Student: What is the starting design, and how does it sit on its target?

The target, a STAS/SEC14 domain-containing protein from Rheinheimera: MKDAKPAYELCLEQQTLWVRAIGVWTSRDIREYIGDFRDIVQPIIDRPWALVLDVRDWQTSPKEIFAGVTDNSNWCVQHGLAHVIALLPADHVIGWQFLKATAIEMPDALVRQRADTADEARRNLFAAGFLEVNVLPEDQKTG

The starting nanobody: DVQLVESGGGLVQPGGSLRLSCAASESIAGIDFMAWYRQGPGEQRELVAVISSDGGTNYADSVKGRFTISRDNAKNMVYLLMSNLRPEDTAVYYCNRFFETPWGQGTQVTVSS

Tutor: The model finds no convincing placement for it. All structures and binding effects here are computed predictions, not experimental results. Residues are numbered sequentially along each chain, without an antibody numbering scheme.

Student: The first round puts arginine in place of the binder's Ser52, in CDR2, whose contacts are unknown. What happens?

Tutor: Predicted affinity falls. The nanobody still has no settled position, so contacts cannot explain why.

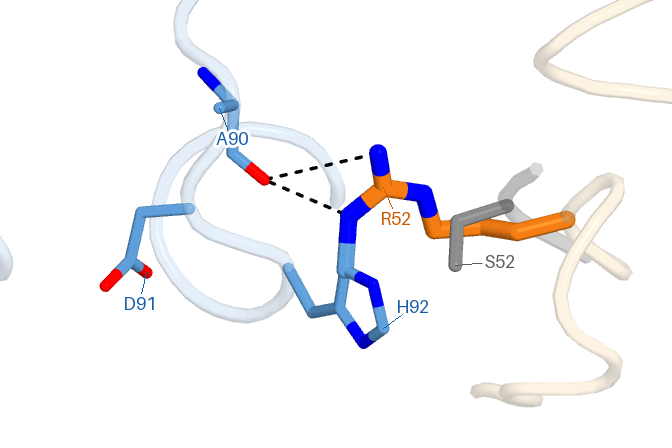
Arginine in place of Ser52 near target Ala90, Asp91 and His92, with the old side chain gray, the new one orange and target residues blue. These views use one predicted model apiece and draw its polar contacts as dashes; the description keeps to bonds found in a majority of the models.

Student: What about phenylalanine in place of Glu100, in CDR3, also without known partners?

Tutor: It scores below the starting design in the prediction. An acid gives way to an aromatic ring, but the placement remains too uncertain to interpret.

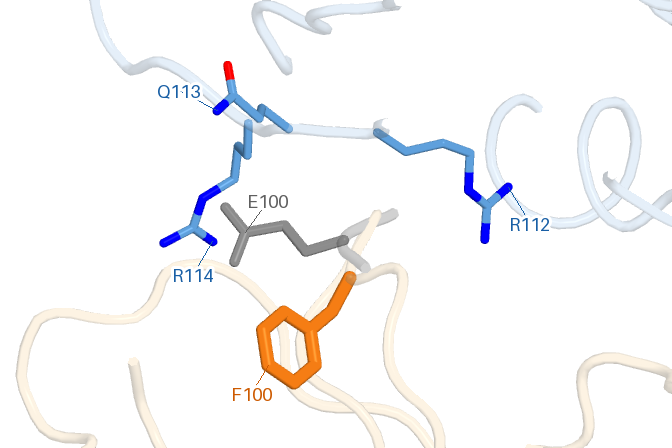
Phenylalanine in place of Glu100, with target Arg112, Gln113 and Arg114.

Student: And serine in place of Asp32, in CDR1, where no contacts can be assigned either?

Tutor: Predicted binding is weaker, and the binder stays unplaced. The starting design remains the running best.

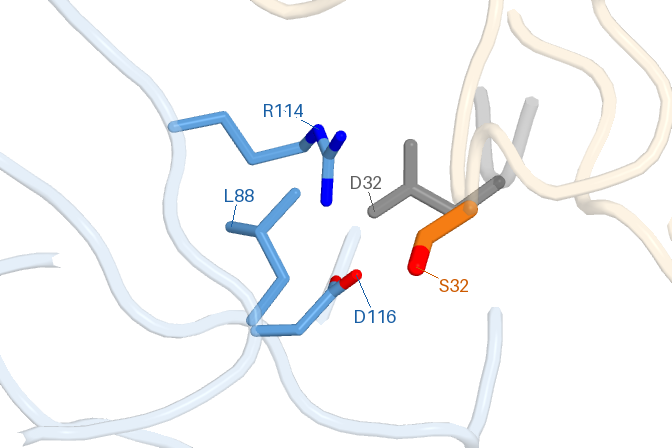
Serine in place of Asp32, with target Leu88, Arg114 and Asp116.

Student: Suppose arginine goes in place of that same Asp32.

Tutor: Predicted affinity rises sharply, and this becomes the running best. The complex now has a defined arrangement, with Arg32 lying against target Leu88 and hydrogen bonding to the backbone of Pro89 and Ala90. Since serine did not help, removing the negative charge seems insufficient. Arginine's reach and hydrogen bond donors probably anchor it to this target loop.

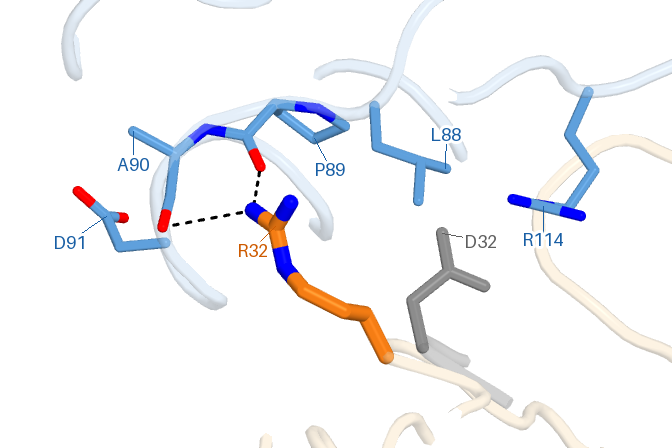
Arginine in place of Asp32, with target Leu88, Pro89, Ala90, Asp91 and Arg114.

Student: Binder Glu100 now rests against target Gln113 and Arg114. How does aspartate in place of Glu100 fare?

Tutor: It comes out behind in the prediction. Asp100 only grazes target Arg112, while binder Phe33 loses target Asp91 and binder Phe98 loses target Gly95. The charge is the same, so the side chain, one carbon shorter, probably lacks the reach.

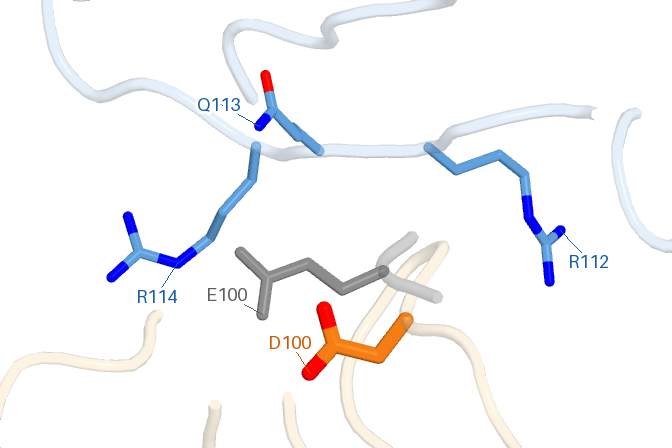
Aspartate in place of Glu100, with target Arg112, Gln113 and Arg114.

Student: Binder Phe99, in CDR3, nestles among target Val84, Ala86, Phe98, Thr102 and Arg112, with a backbone hydrogen bond to Arg112. What does tryptophan in place of Phe99 do?

Tutor: The design is far less likely to bind, by the model, and no longer has a dependable placement. This largely hydrophobic pocket between strands and a helix may be too tight for the double ring.

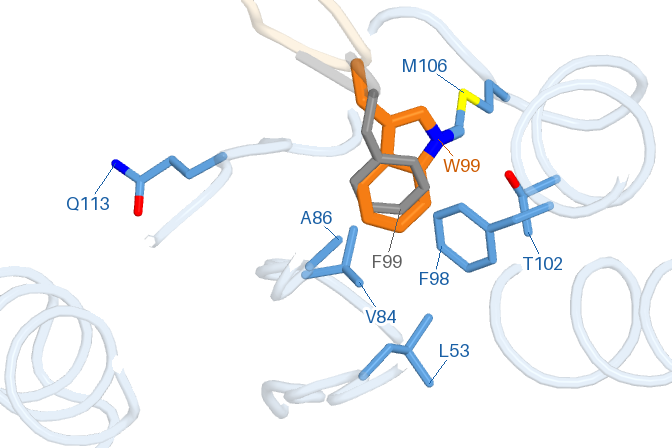
Tryptophan in place of Phe99, with target residues including Val84, Ala86, Phe98 and Thr102.

Student: Next door, the binder's own Phe98 touches target Leu88, Pro89, Gly95, Phe98 and Leu99. What about proline in place of Phe98?

Tutor: Predicted binding is much stronger, so Pro98 joins Arg32 in the running best. Proline touches only target Leu99, but its surroundings shift. Binder Val50 gains target Leu99, binder Phe99 gains Gln113, and Arg32 trades packing on Leu88 for Ala90. Binder Phe33 lets go of Asp91, and Arg97 of Arg114. Proline restricts the backbone, which may hold CDR3 in a shape that fits.

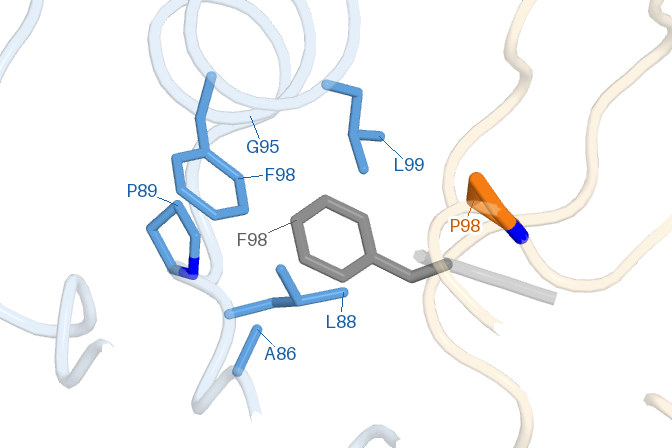
Proline in place of binder Phe98, with target residues including Leu88, Gly95, Phe98 and Leu99.

Student: Binder Asp54, in CDR2, has no lasting contact with the target. Does asparagine in place of Asp54 matter?

Tutor: Predicted affinity falls. Asn54 makes no lasting contact either, and although binder Phe33 picks up target Gly95, the contacts do not explain the drop.

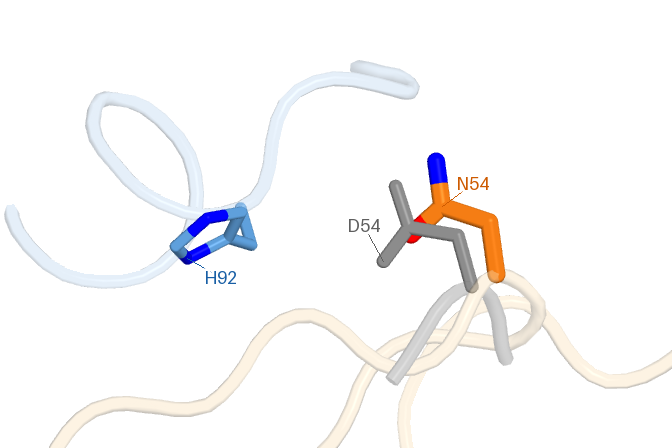
Asparagine in place of Asp54, with target His92.

Student: Binder Phe33, in CDR1, sits against target Leu88 and His92. What happens with tryptophan in place of Phe33?

Tutor: The prediction puts it far below the running best. Trp33 keeps both partners, adds target Asp91 and Gly95, and hydrogen bonds to the Pro89 backbone. Binder Thr101 also gains packing on Arg112. However, binder Val50 loses Leu99, and binder Asn58 loses its hydrogen bond to His92. The larger ring may gain local contacts by pushing CDR2 away from the target helix.

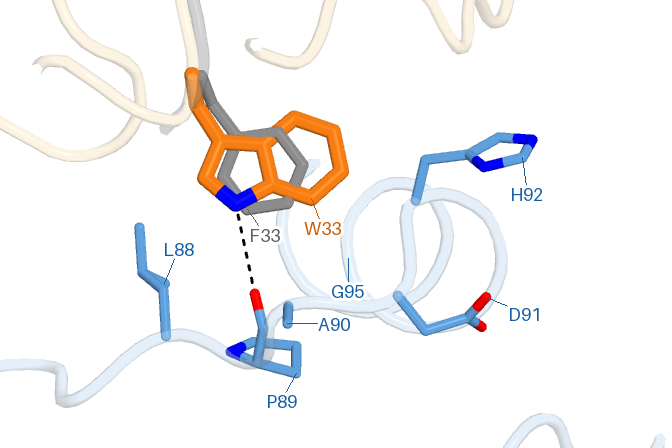
Tryptophan in place of Phe33, with target residues including Leu88, Pro89, Asp91, His92 and Gly95.

Student: And aspartate in place of Tyr59, a CDR2 residue that just brushes target Trp96?

Tutor: That design is less likely to bind, by the model. Asp59 brushes Trp96 just as lightly, so the contacts offer no clear reason.

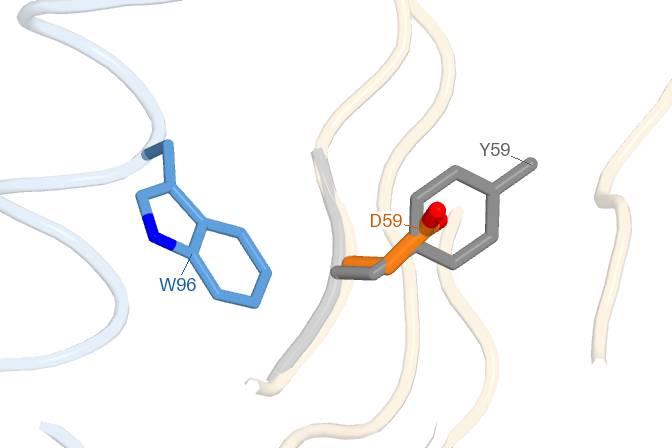
Aspartate in place of Tyr59, with target Trp96.

Student: With Pro98 present, binder Glu100 lies along target Gln113 and Arg114, forming a salt bridge with Arg114 and a hydrogen bond to its backbone. How does aspartate in place of Glu100 do in this setting?

Tutor: Predicted binding is again weaker. Asp100 keeps the backbone hydrogen bond but loses the salt bridge and packing, and framework Leu47 loses target Lys100. Glutamate's extra length probably lets it make all those Arg114 contacts at once.

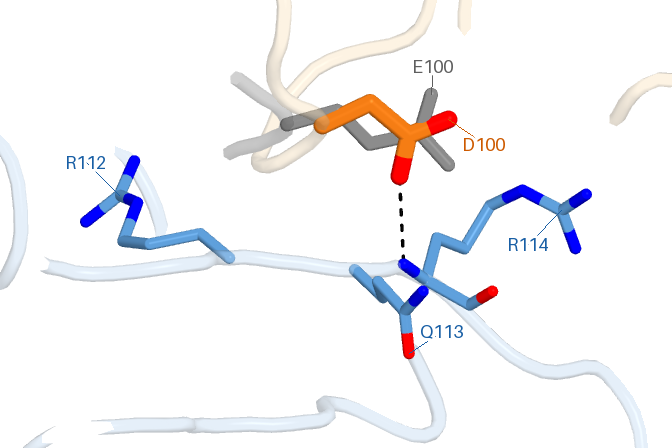
Aspartate in place of Glu100, with target Arg112, Gln113 and Arg114.

Student: Binder Ser52 now just skims target His92. What about aspartate in place of Ser52?

Tutor: Predicted affinity falls steeply. Asp52 presses against His92 and hydrogen bonds to it, while binder Asn58 loses its own bond to that histidine. Binder Arg32 gains a hydrogen bond to the Ala90 backbone, and Trp103 reaches target Met106. Arginine also fared worse here, in the starting design, so this spot may suit a small, neutral residue.

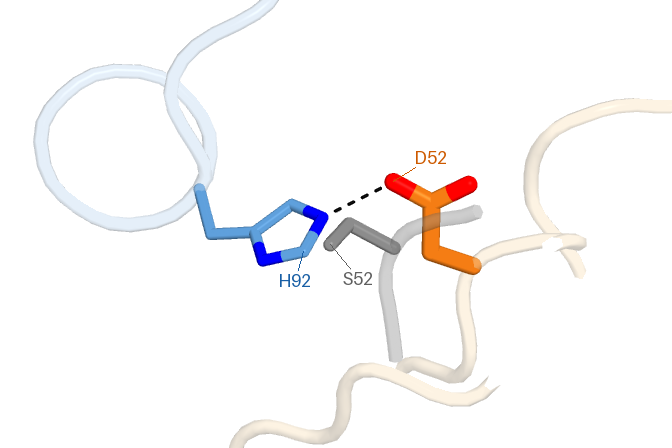
Aspartate in place of Ser52, with target His92.

Student: Binder Pro98 touches only target Leu99. What follows from leucine in place of Pro98?

Tutor: It comes out far behind in the prediction. Leu98 still touches Leu99, binder Phe99 now does too, and Thr101 gains packing on target Arg112. But binder Leu47, Val50 and Asn58 lose their respective holds on target Lys100, Leu99 and His92. With both leucine and phenylalanine trailing proline, its compact, rigid ring likely matters more than hydrophobic bulk.

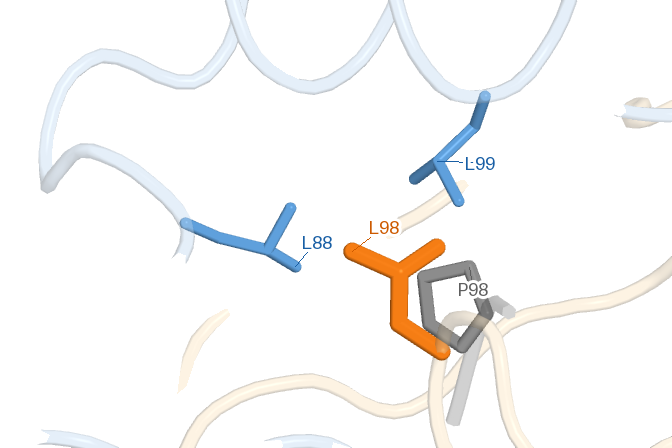
Leucine in place of Pro98, with target Leu88 and Leu99.

Student: Binder Thr101, in CDR3, hydrogen bonds to the backbone of target Arg112, partly through its own backbone. What about glutamine in place of Thr101?

Tutor: Predicted affinity is about level, and the running best keeps threonine. Gln101 leans on Arg112 and bonds to the backbone of target Leu110 instead. Binder Phe33, Arg97 and Phe99 gain packing, while Glu100 loses Gln113, Phe99 loses its backbone bond, and Asn58 loses its bond to His92. The changes seem to cancel, which also suggests that losing the Asn58 bond need not be costly in itself.

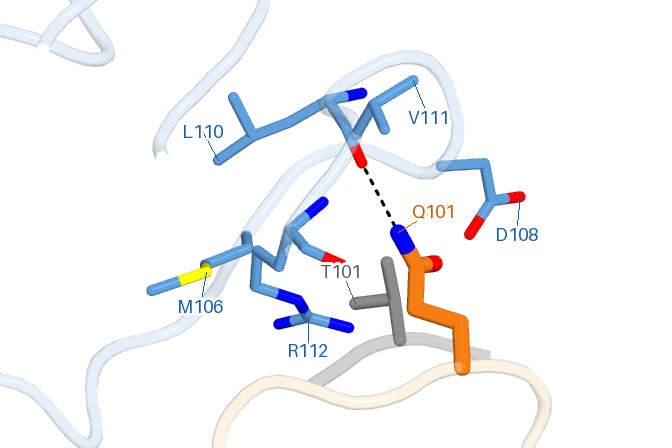
Glutamine in place of Thr101, with target residues including Leu110, Val111 and Arg112.

Student: Binder Phe99 still fills its pocket and also touches target Gln113. How does tyrosine in place of Phe99 fare?

Tutor: Predicted binding is weaker. Tyr99 keeps the pocket contacts and the backbone bond to Arg112, but swaps target Gln113 for Leu99. Its hydroxyl adds size and polarity with no evident partner. As with tryptophan, the pocket appears to prefer a plain phenyl ring.

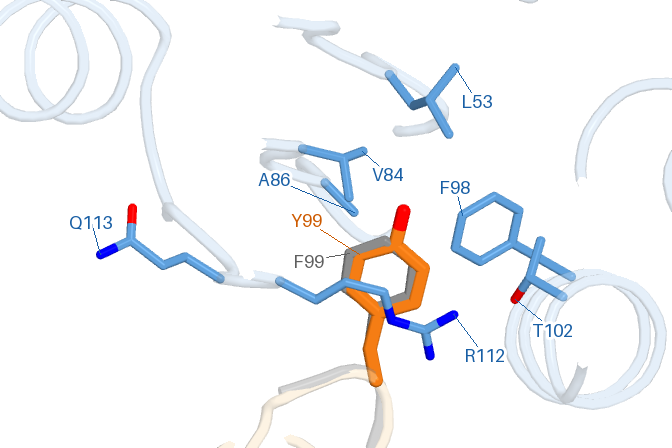
Tyrosine in place of Phe99, with target residues including Val84, Ala86, Phe98, Thr102 and Arg112.

Student: Which design is best overall?

Tutor: The one carrying two mutations, arginine in place of Asp32 and proline in place of Phe98. Its predicted binding is far stronger than the starting design's, and the model is confident of its interface.

Its sequence: DVQLVESGGGLVQPGGSLRLSCAASESIAGIRFMAWYRQGPGEQRELVAVISSDGGTNYADSVKGRFTISRDNAKNMVYLLMSNLRPEDTAVYYCNRPFETPWGQGTQVTVSS

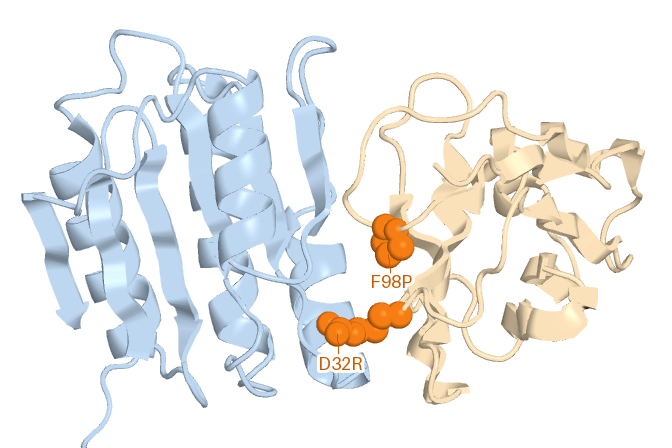
The whole final complex, with the target pale blue, the binder pale orange and the side chains that differ from the start as orange spheres.

Student: So what does this target want from a binder?

Tutor: The predictions favor a long hydrogen bond donor, arginine, at binder position 32, against the target loop from Leu88 to Ala90, with Phe33 beside it on Leu88 and His92. In CDR3 they favor rigid proline at 98, phenylalanine at 99 for the pocket around target Val84, Ala86 and Phe98, and glutamate at 100 to reach Arg114. Position 101 accepts threonine or glutamine, each bonding to the target's backbone. Binder Leu47, Val50 and Asn58 cover the helix bearing His92, Trp96 and Leu99, though none was varied.

They disfavor larger rings at 33 and 99, bulky hydrophobic residues at 98, a shorter acid at 100 and a charge at 52. Asp54 and Tyr59 are better kept despite touching little. Above all, they warn against adding contacts at one residue at the expense of the fit around it.